Changing a minibinder against deoxyribose-phosphate aldolase

A phenylalanine on one of the target's helices offers its aromatic ring to the binder, in a site that also has acidic and basic side chains. The target is deoxyribose-phosphate aldolase from an uncultured Oscillibacter species, possibly a single domain of it, and the binder has 71 residues. Every structure and outcome here is computed, and no affinity has been measured.

Target sequence: MGKYEIITQEDFTPQEIAAFIDHSLLFAYTTPQEIVAFCDDIKRYGFRVGCVNSVHTELAVRELKGYDVTVATTIGYPWGTVPYELKAKEAVYAMEKGARAIDFVISVGHAVGGDWDYLRREMAAMVKVTHERDVPVKAILETCYLSDEQKVRACRAAQEEGVDFVKTSTGFGSGWCNVHDVKLMKETVGTQTAVKASGKITDYRTAVELIHAGATRLGTRAGVEVLRSTPGFSE

Starting binder: MLSRAEKEEMAVQIRILLFRAKRAAREGNDEGFRAAVAALRALLERFRASGSSLSSRMSADDLDEIIRSLE

Structure prediction before any mutation:
């Protein structure tokens, strides 16, 4: 079924791979000084997206002012164990501070427990606050805790509620992205919803395999490592 | 008509095609240059048909101007 387009290009340059990367710094212990250095790397290596926790959004936006870079902010991160009313408020805060992309973690426990009505209400709340501000929103499913049936159900709920991306992983769970999950998610959502792969993406070969599986964004703290492993890279 | 997801996917492709067009021009690869520009113009046409901006930072007219500057 040709319901969606998969990128099949095989030989990406470092600049081309950088276009797929949401370069991220999301440790609980990340200092403001480390956020500044992270922003310097974004400028140096040409990443188009920098992804930070909400407490660091204002600093990252300030440091990247004047650069063609989107600041993405994670919400309810990493566990998703926050009421969705508060996730929505955290997202509003981040957007008011200049975030122009929002990545929220779903309530993973409600997905595991099969409470799809709760998840739909959560997704609707997040879509409302982001889309009224013309900001795209991504739902992090944390696929390592979900069965394939639960991944499909979560992806369908996300698409039907208007979520722009389904995203595999926080990077802090018991597992991370893989080709199987990306393919399953992309097959489920087709063309109307995009897929972001995340967690343990550390080299060019892995990045390309995930792109070929259907991901159009790659979330990684190892974006520089991915570039360094890309043919043709020079410092 | 285009979803936010579709616009994001087009934005990635546009960025890659711009890199390829500039590289092909620099290297004298006429076939590669024409292919990249033709693909860019096809994406521009789809983008204009949707009536949407590509992103908050780029309009269809901005992209058209960039393509013309390559030619």
């Amino acid at each position: 079924m040709g319901k969606y387009e998969i990128i099949t290009q095989e030989d990406f340059t470092p600049q081309e791979i950088a276009a797929f990367i949401d370069h991220s710094l999301l440790f609980a212990y990340t200092t403001p000084q480390e956020i500044v250095a992270f922003c310097d790397d974004i400028k140096r290596y040409g990443f188009r997206v920098g992804c930070v926790n909400s407490v660091h959004t204002e600093l990252a936006v300030r440091e990247l002012k004047g650069y063609d870079v989107t600041v993405a902010t994670t919400i309810g991160y990493p566990w998703g164990t926050v009421p969705y009313e508060l996730k929505a408020k955290e997202a509003v805060y981040a957007m008011e501070k200049g975030a122009r992309a929002i990545d929220f973690v779903i309530s993973v426990g409600h997905a595991v427990g099969g409470d799809w009505d709760y998840l739909r209400r959560e997704m609707a709340a997040m879509v409302k606050v982001t889309h009224e501000r013309d900001v795209p929103v991504k739902a992090i499913l944390e696929t390592c805790y979900l069965s394939d049936e639960q991944k499909v159900r979560a992806c369908r709920a996300a698409q039907e509620e208007g979520v722009d991306f389904v995203k595999t992983s926080t990077g802090f769970g018991s597992g991370w992205c893989n080709v199987h999950d990306v393919k399953l998610m992309k097959e489920t959502v087709g063309t109307q919803t995009a897929v972001k792969a995340s967690g343990k993406i550390t080299d060019y070969r892995t990045a390309v395999e995930l792109i070929h599986a259907g991901a159009t964004r790659l979330g990684t703290r190892a974006g520089v490592e991915v570039l360094r492993s890309t043919p043709g890279f020079s410092e | 008509m285009l979803s936010r997801a579709e616009k994001e996917e087009m934005a990635v492709q546009i960025r890659i095609l711009l890199f390829r067009a500039k590289r092909a021009a620099r290297e004298g690869n006429d076939e590669g240059f024409r292919a990249a520009v033709a693909a860019l113009r096809a994406l521009l046409e789809r983008f204009r048909a949707s009536g949407s901006s590509l992103s908050s930072r780029m309009s269809a007219d901005d992209l058209d101007e960039i393509i013309r500057s390559l030619e």

That ring is the target's F20, and the binder's first helix lies across it. Each mutant is compared with the parent, meaning the best design so far.

What does E9T, in the binder's first helix, do? The mutant is expected to be a much stronger binder. The glutamate rested against target T216, and threonine keeps that contact while also reaching target I7. Its short, uncharged side chain and methyl group probably suit these neighbors better. Elsewhere, binder R20 gains a hydrogen bond to the backbone of target E10, and binder R46 pairs with target E5, although binder E6 also nears that like charge. E9T is carried forward.

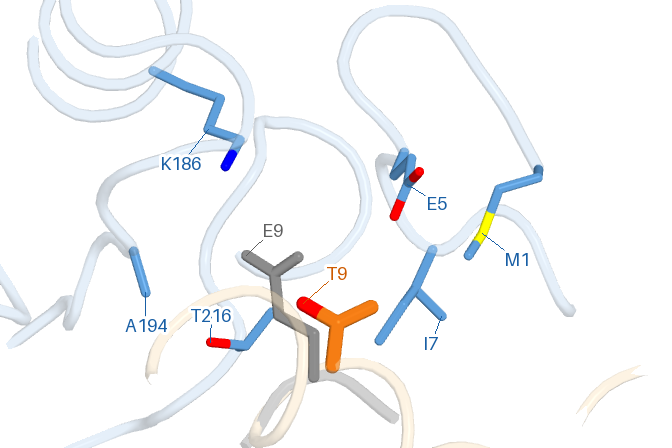
E9T beside target I7 and T216, with the old side chain gray, the new one orange and target residues blue. Dashes in these pictures mark polar contacts in a single prediction; the discussion ignores those that don't recur across predictions.

How does R20G, farther along the same helix, compare? It is predicted to bind far worse. The arginine lay against target E16, formed a salt bridge with it and hydrogen-bonded to the backbone of target E10. Glycine has no side chain for any of this, and the mutant cannot be placed reliably on the target.

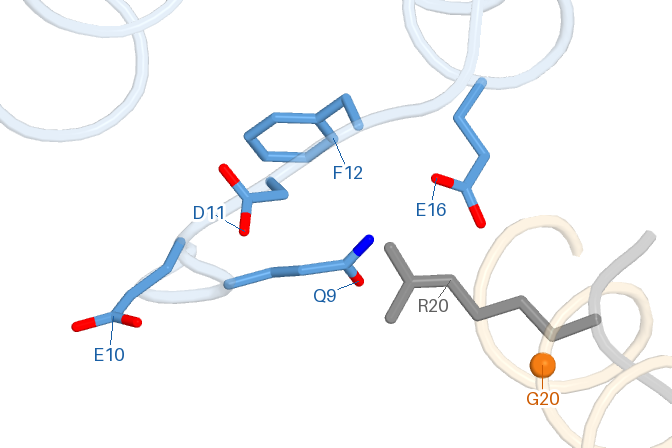
R20G with target E10, D11, F12 and E16.

What follows from I16V in the binder? It comes out ahead in the prediction. Valine touches target F12, E16 and F20, just as isoleucine did. Binder V12 now meets target A19, while binder E8 loses its contact and salt bridge with target R217. The smaller side chain may let the helix settle differently, though the contacts give no clear reason for the gain. I16V joins E9T in the parent.

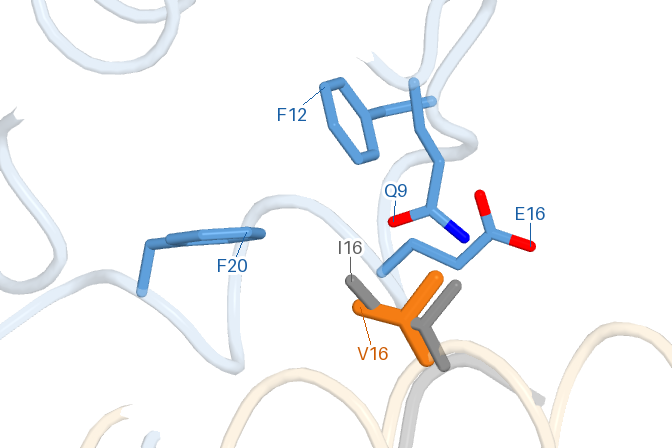
I16V with target F12, E16 and F20.

How does the binder fare with A5K? The change is expected to reduce affinity sharply. Alanine sat against target T193 and A194, whereas the lysine mutant has no dependable modelled position. A long, charged side chain probably does not fit where a methyl group did. The parent keeps alanine.

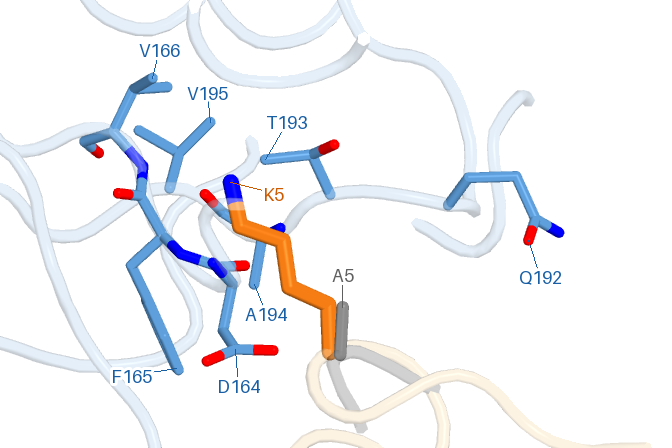
A5K laid onto the parent's pose, near target D164, T193 and A194.

What happens with R20Y in the binder? This mutant falls far behind in the prediction. Tyrosine has bulk and a hydroxyl, but no positive charge to replace arginine's pairing with target E16. No convincing bound arrangement emerges, which suggests that size alone is insufficient here.

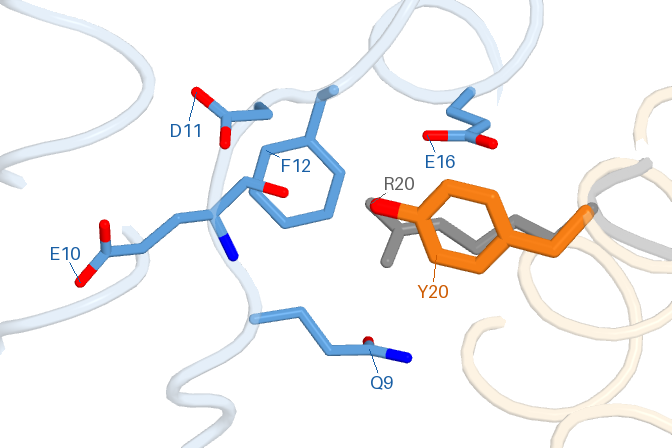
R20Y laid onto the parent's pose, near target E10, D11 and E16.

What is the effect of the binder change E8K? A much weaker binder is expected. The glutamate leaned on target F165, and with lysine the placement of the binder becomes uncertain. Target R217 is close by, so repulsion between positive charges is a plausible cause. The change is dropped.

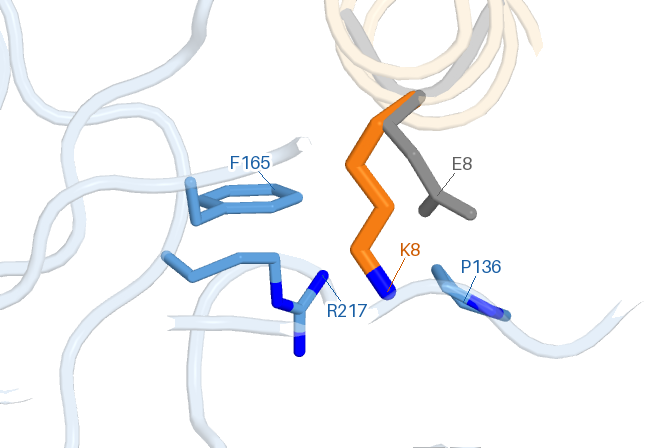
E8K laid onto the parent's pose, near target P136, F165 and R217.

Where does L17V, in the binder's first helix, leave the design? It is predicted to bind worse, so leucine stays. Both side chains only graze target Q9, and the contacts do not explain the loss. Valine's lower preference for helices may play a part.

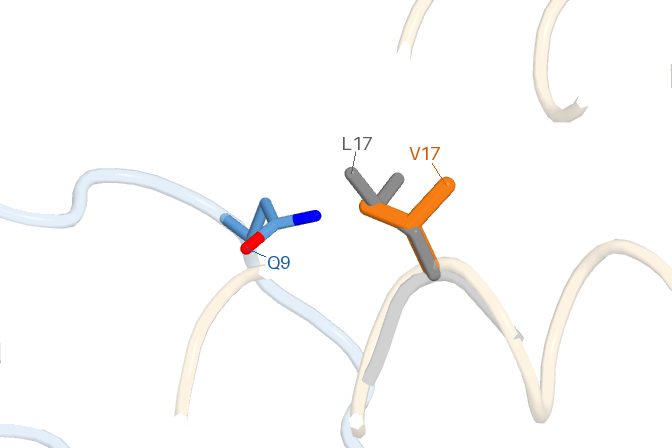
L17V beside target Q9.

How does R20V affect the binder? It is expected to reduce affinity greatly. Valine can supply neither the salt bridge to target E16 nor the side-chain hydrogen bond to the backbone of target E10, and the binder again has no trustworthy position. Glycine, tyrosine and valine differ widely in shape, so their shared lack of arginine's charge and reach is the likely explanation.

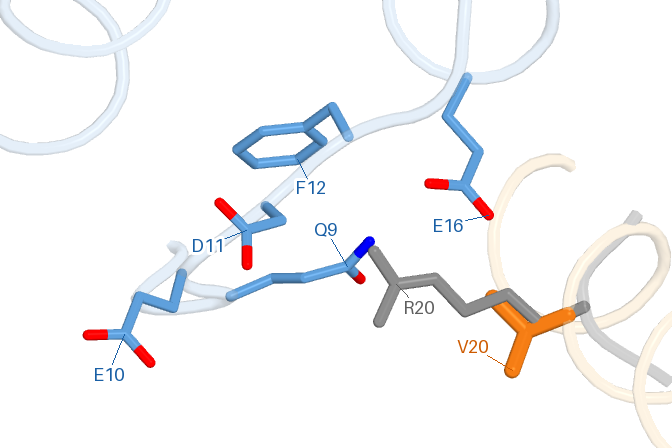
R20V with target E10, D11, F12 and E16.

What does R4N do near the start of the binder's first helix? The mutant comes out behind in the prediction. Arginine lay along target H131, P136 and D164, with a hydrogen bond to H131 and a salt bridge to D134. Asparagine makes only a hydrogen bond to D164, apparently lacking the length and charge for the rest. Binder S3 gains a hydrogen bond to the backbone of target T191, and binder T9 contacts target I7, but these do not compensate. Arginine is retained.

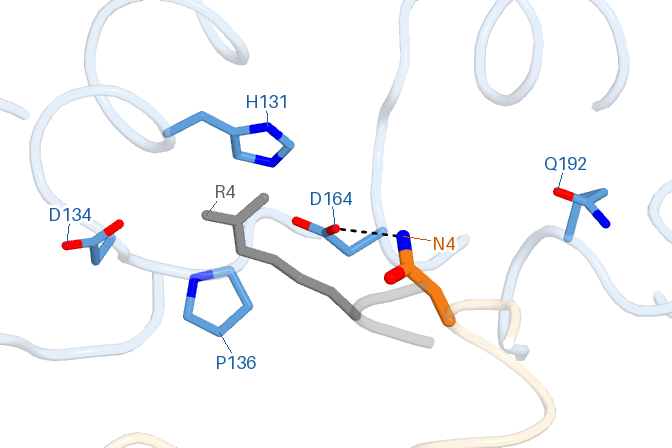
R4N with target H131, D134, P136 and D164.

How does Q13M, midway along that helix, turn out? Predicted binding is about the same. Glutamine touched target I7, and methionine touches both I7 and Q9. A flexible, less polar chain of similar size seems to add little, and the parent is unchanged.

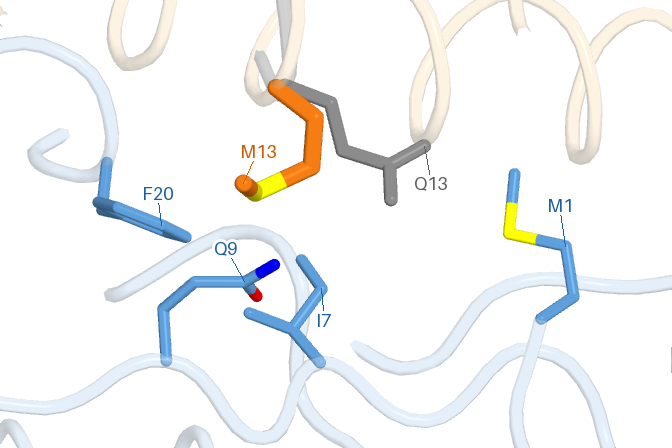
Q13M with target I7, Q9 and F20.

What comes of E8S in the binder? It finishes roughly level in the prediction. Serine keeps glutamate's contact with target F165, so a negative charge appears unnecessary here. That fits the parent having already lost its salt bridge to target R217. Glutamate stays.

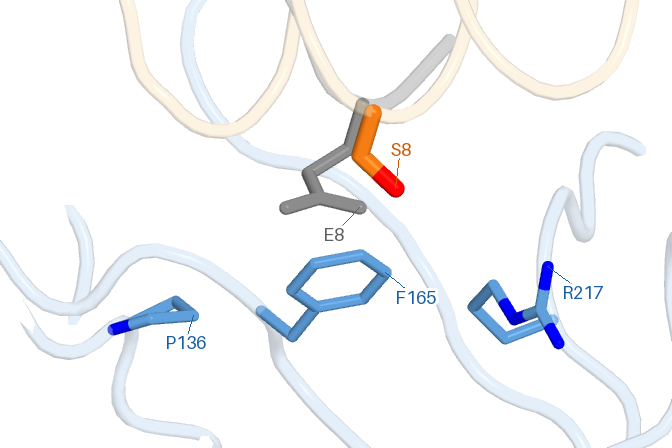
E8S with target P136, F165 and R217.

How does the binder respond to A5G? Little change in affinity is expected. Alanine's contacts with target T193 and A194 give way to faint ones with D164 and the stretch from T191 to A194, while binder S3 comes to rest on target Q192. Together with the lysine result, this suggests that staying small matters more than the methyl group itself. The change is not adopted.

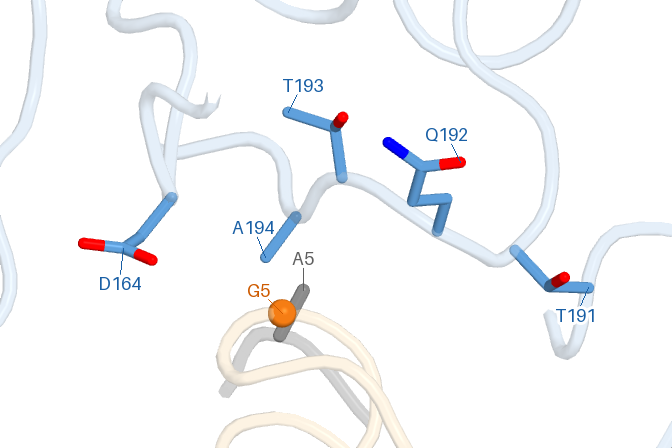
A5G with target D164, Q192, T193 and A194.

What about Q13F in the binder? It is expected to enhance affinity. Where glutamine met only target I7, the ring lies against Y4, I7 and T8. A broad, rigid surface probably covers this patch better than methionine could. Binder V16 and L17 also reach target I7, and binder S3 meets target Q192, although V16 leaves target F12 and binder R20 loses its hydrogen bond to the backbone of target E10. The parent now carries E9T, I16V and Q13F.

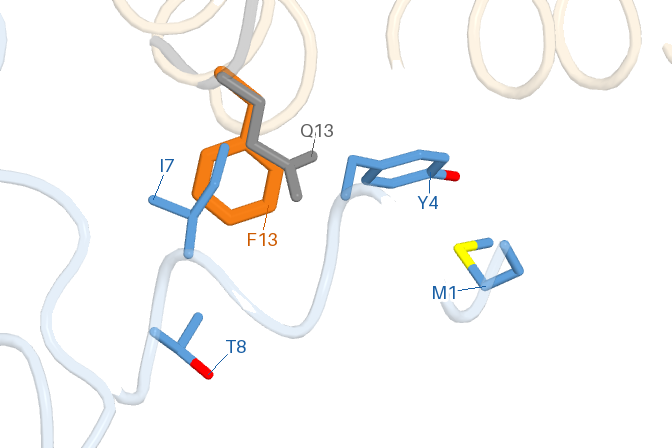
Q13F with target Y4, I7 and T8.

What results from M10N in the binder's first helix? The mutant is predicted to bind far worse and is set aside. Methionine had no consistent contact with the target, so lost contacts cannot explain why the asparagine mutant finds no reliable placement. Methionine may support the binder's own fold, which a polar residue less suited to helices could disturb.

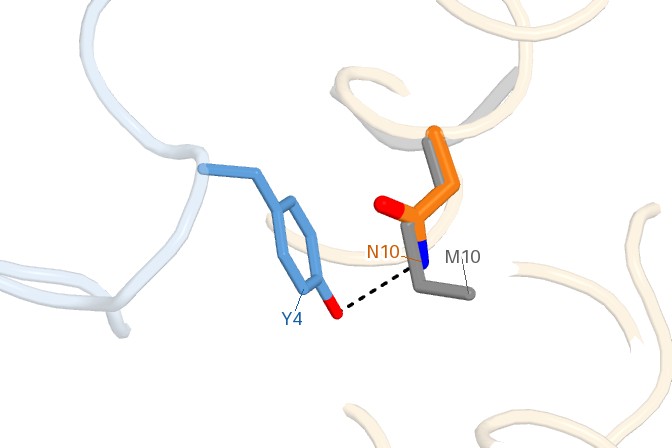
M10N with target Y4.

How does E8D in the binder compare with the parent? It is expected to bind about as well. Aspartate keeps glutamate's contact with target F165 and forms a salt bridge with R217, while binder E6 meets target Q192. As with serine, the charge pairing seems to count for little, and glutamate remains.

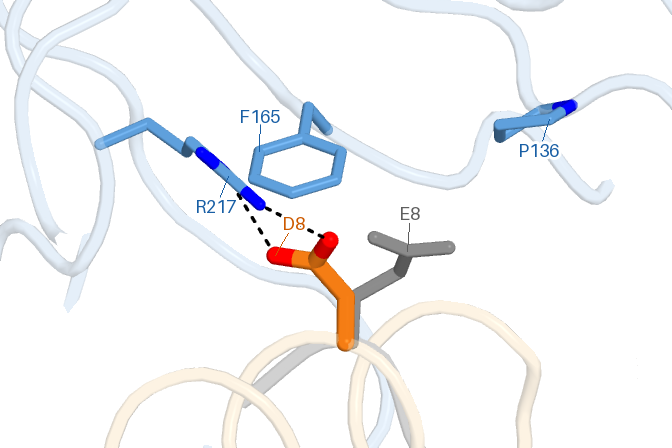
E8D with target P136, F165 and R217.

The best design overall combines E9T, I16V and Q13F. It is predicted to bind far better than the starting binder, and its interface is modelled with confidence.

Final binder: MLSRAEKETMAVFIRVLLFRAKRAAREGNDEGFRAAVAALRALLERFRASGSSLSSRMSADDLDEIIRSLE

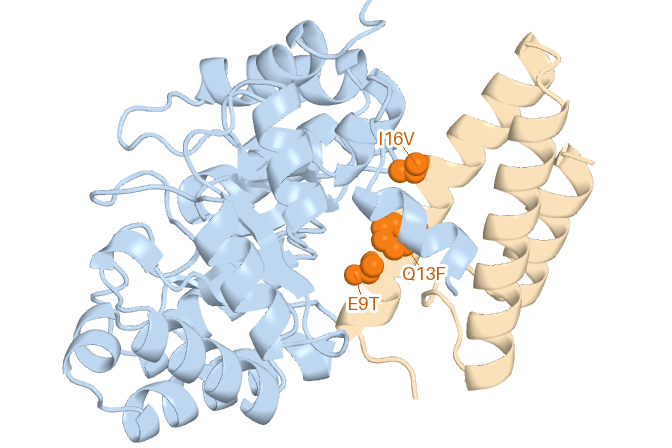
The final complex, with the target pale blue, the binder pale orange and side chains that differ from the start as orange spheres.

For this target, the predictions favor a helix with an arginine at each end of its binding face. In the final model, binder R4 forms salt bridges with target D134 and D164. Binder R20 pairs with target E10 and E16 and hydrogen-bonds to the backbone of D11. Uncharged replacements are disfavored at both positions, most strongly at 20.

Between them, the predictions favor alanine or glycine at binder position 5, against target T193 and A194, and threonine over glutamate at 9, against target T216. They prefer an aromatic ring at 13 for target Y4, I7 and T8, and valine over isoleucine at 16, beside target F20. Binder position 8, next to target F165, accepts glutamate, aspartate or serine. Binder V12, R15 and F19 add contacts, as do second-helix residues around target Y4, but their preferences are untested.

The predictions argue against lysine at binder positions 5 and 8. They also favor keeping the binder's M10 and L17, even though these made little or no contact with the target when they were changed.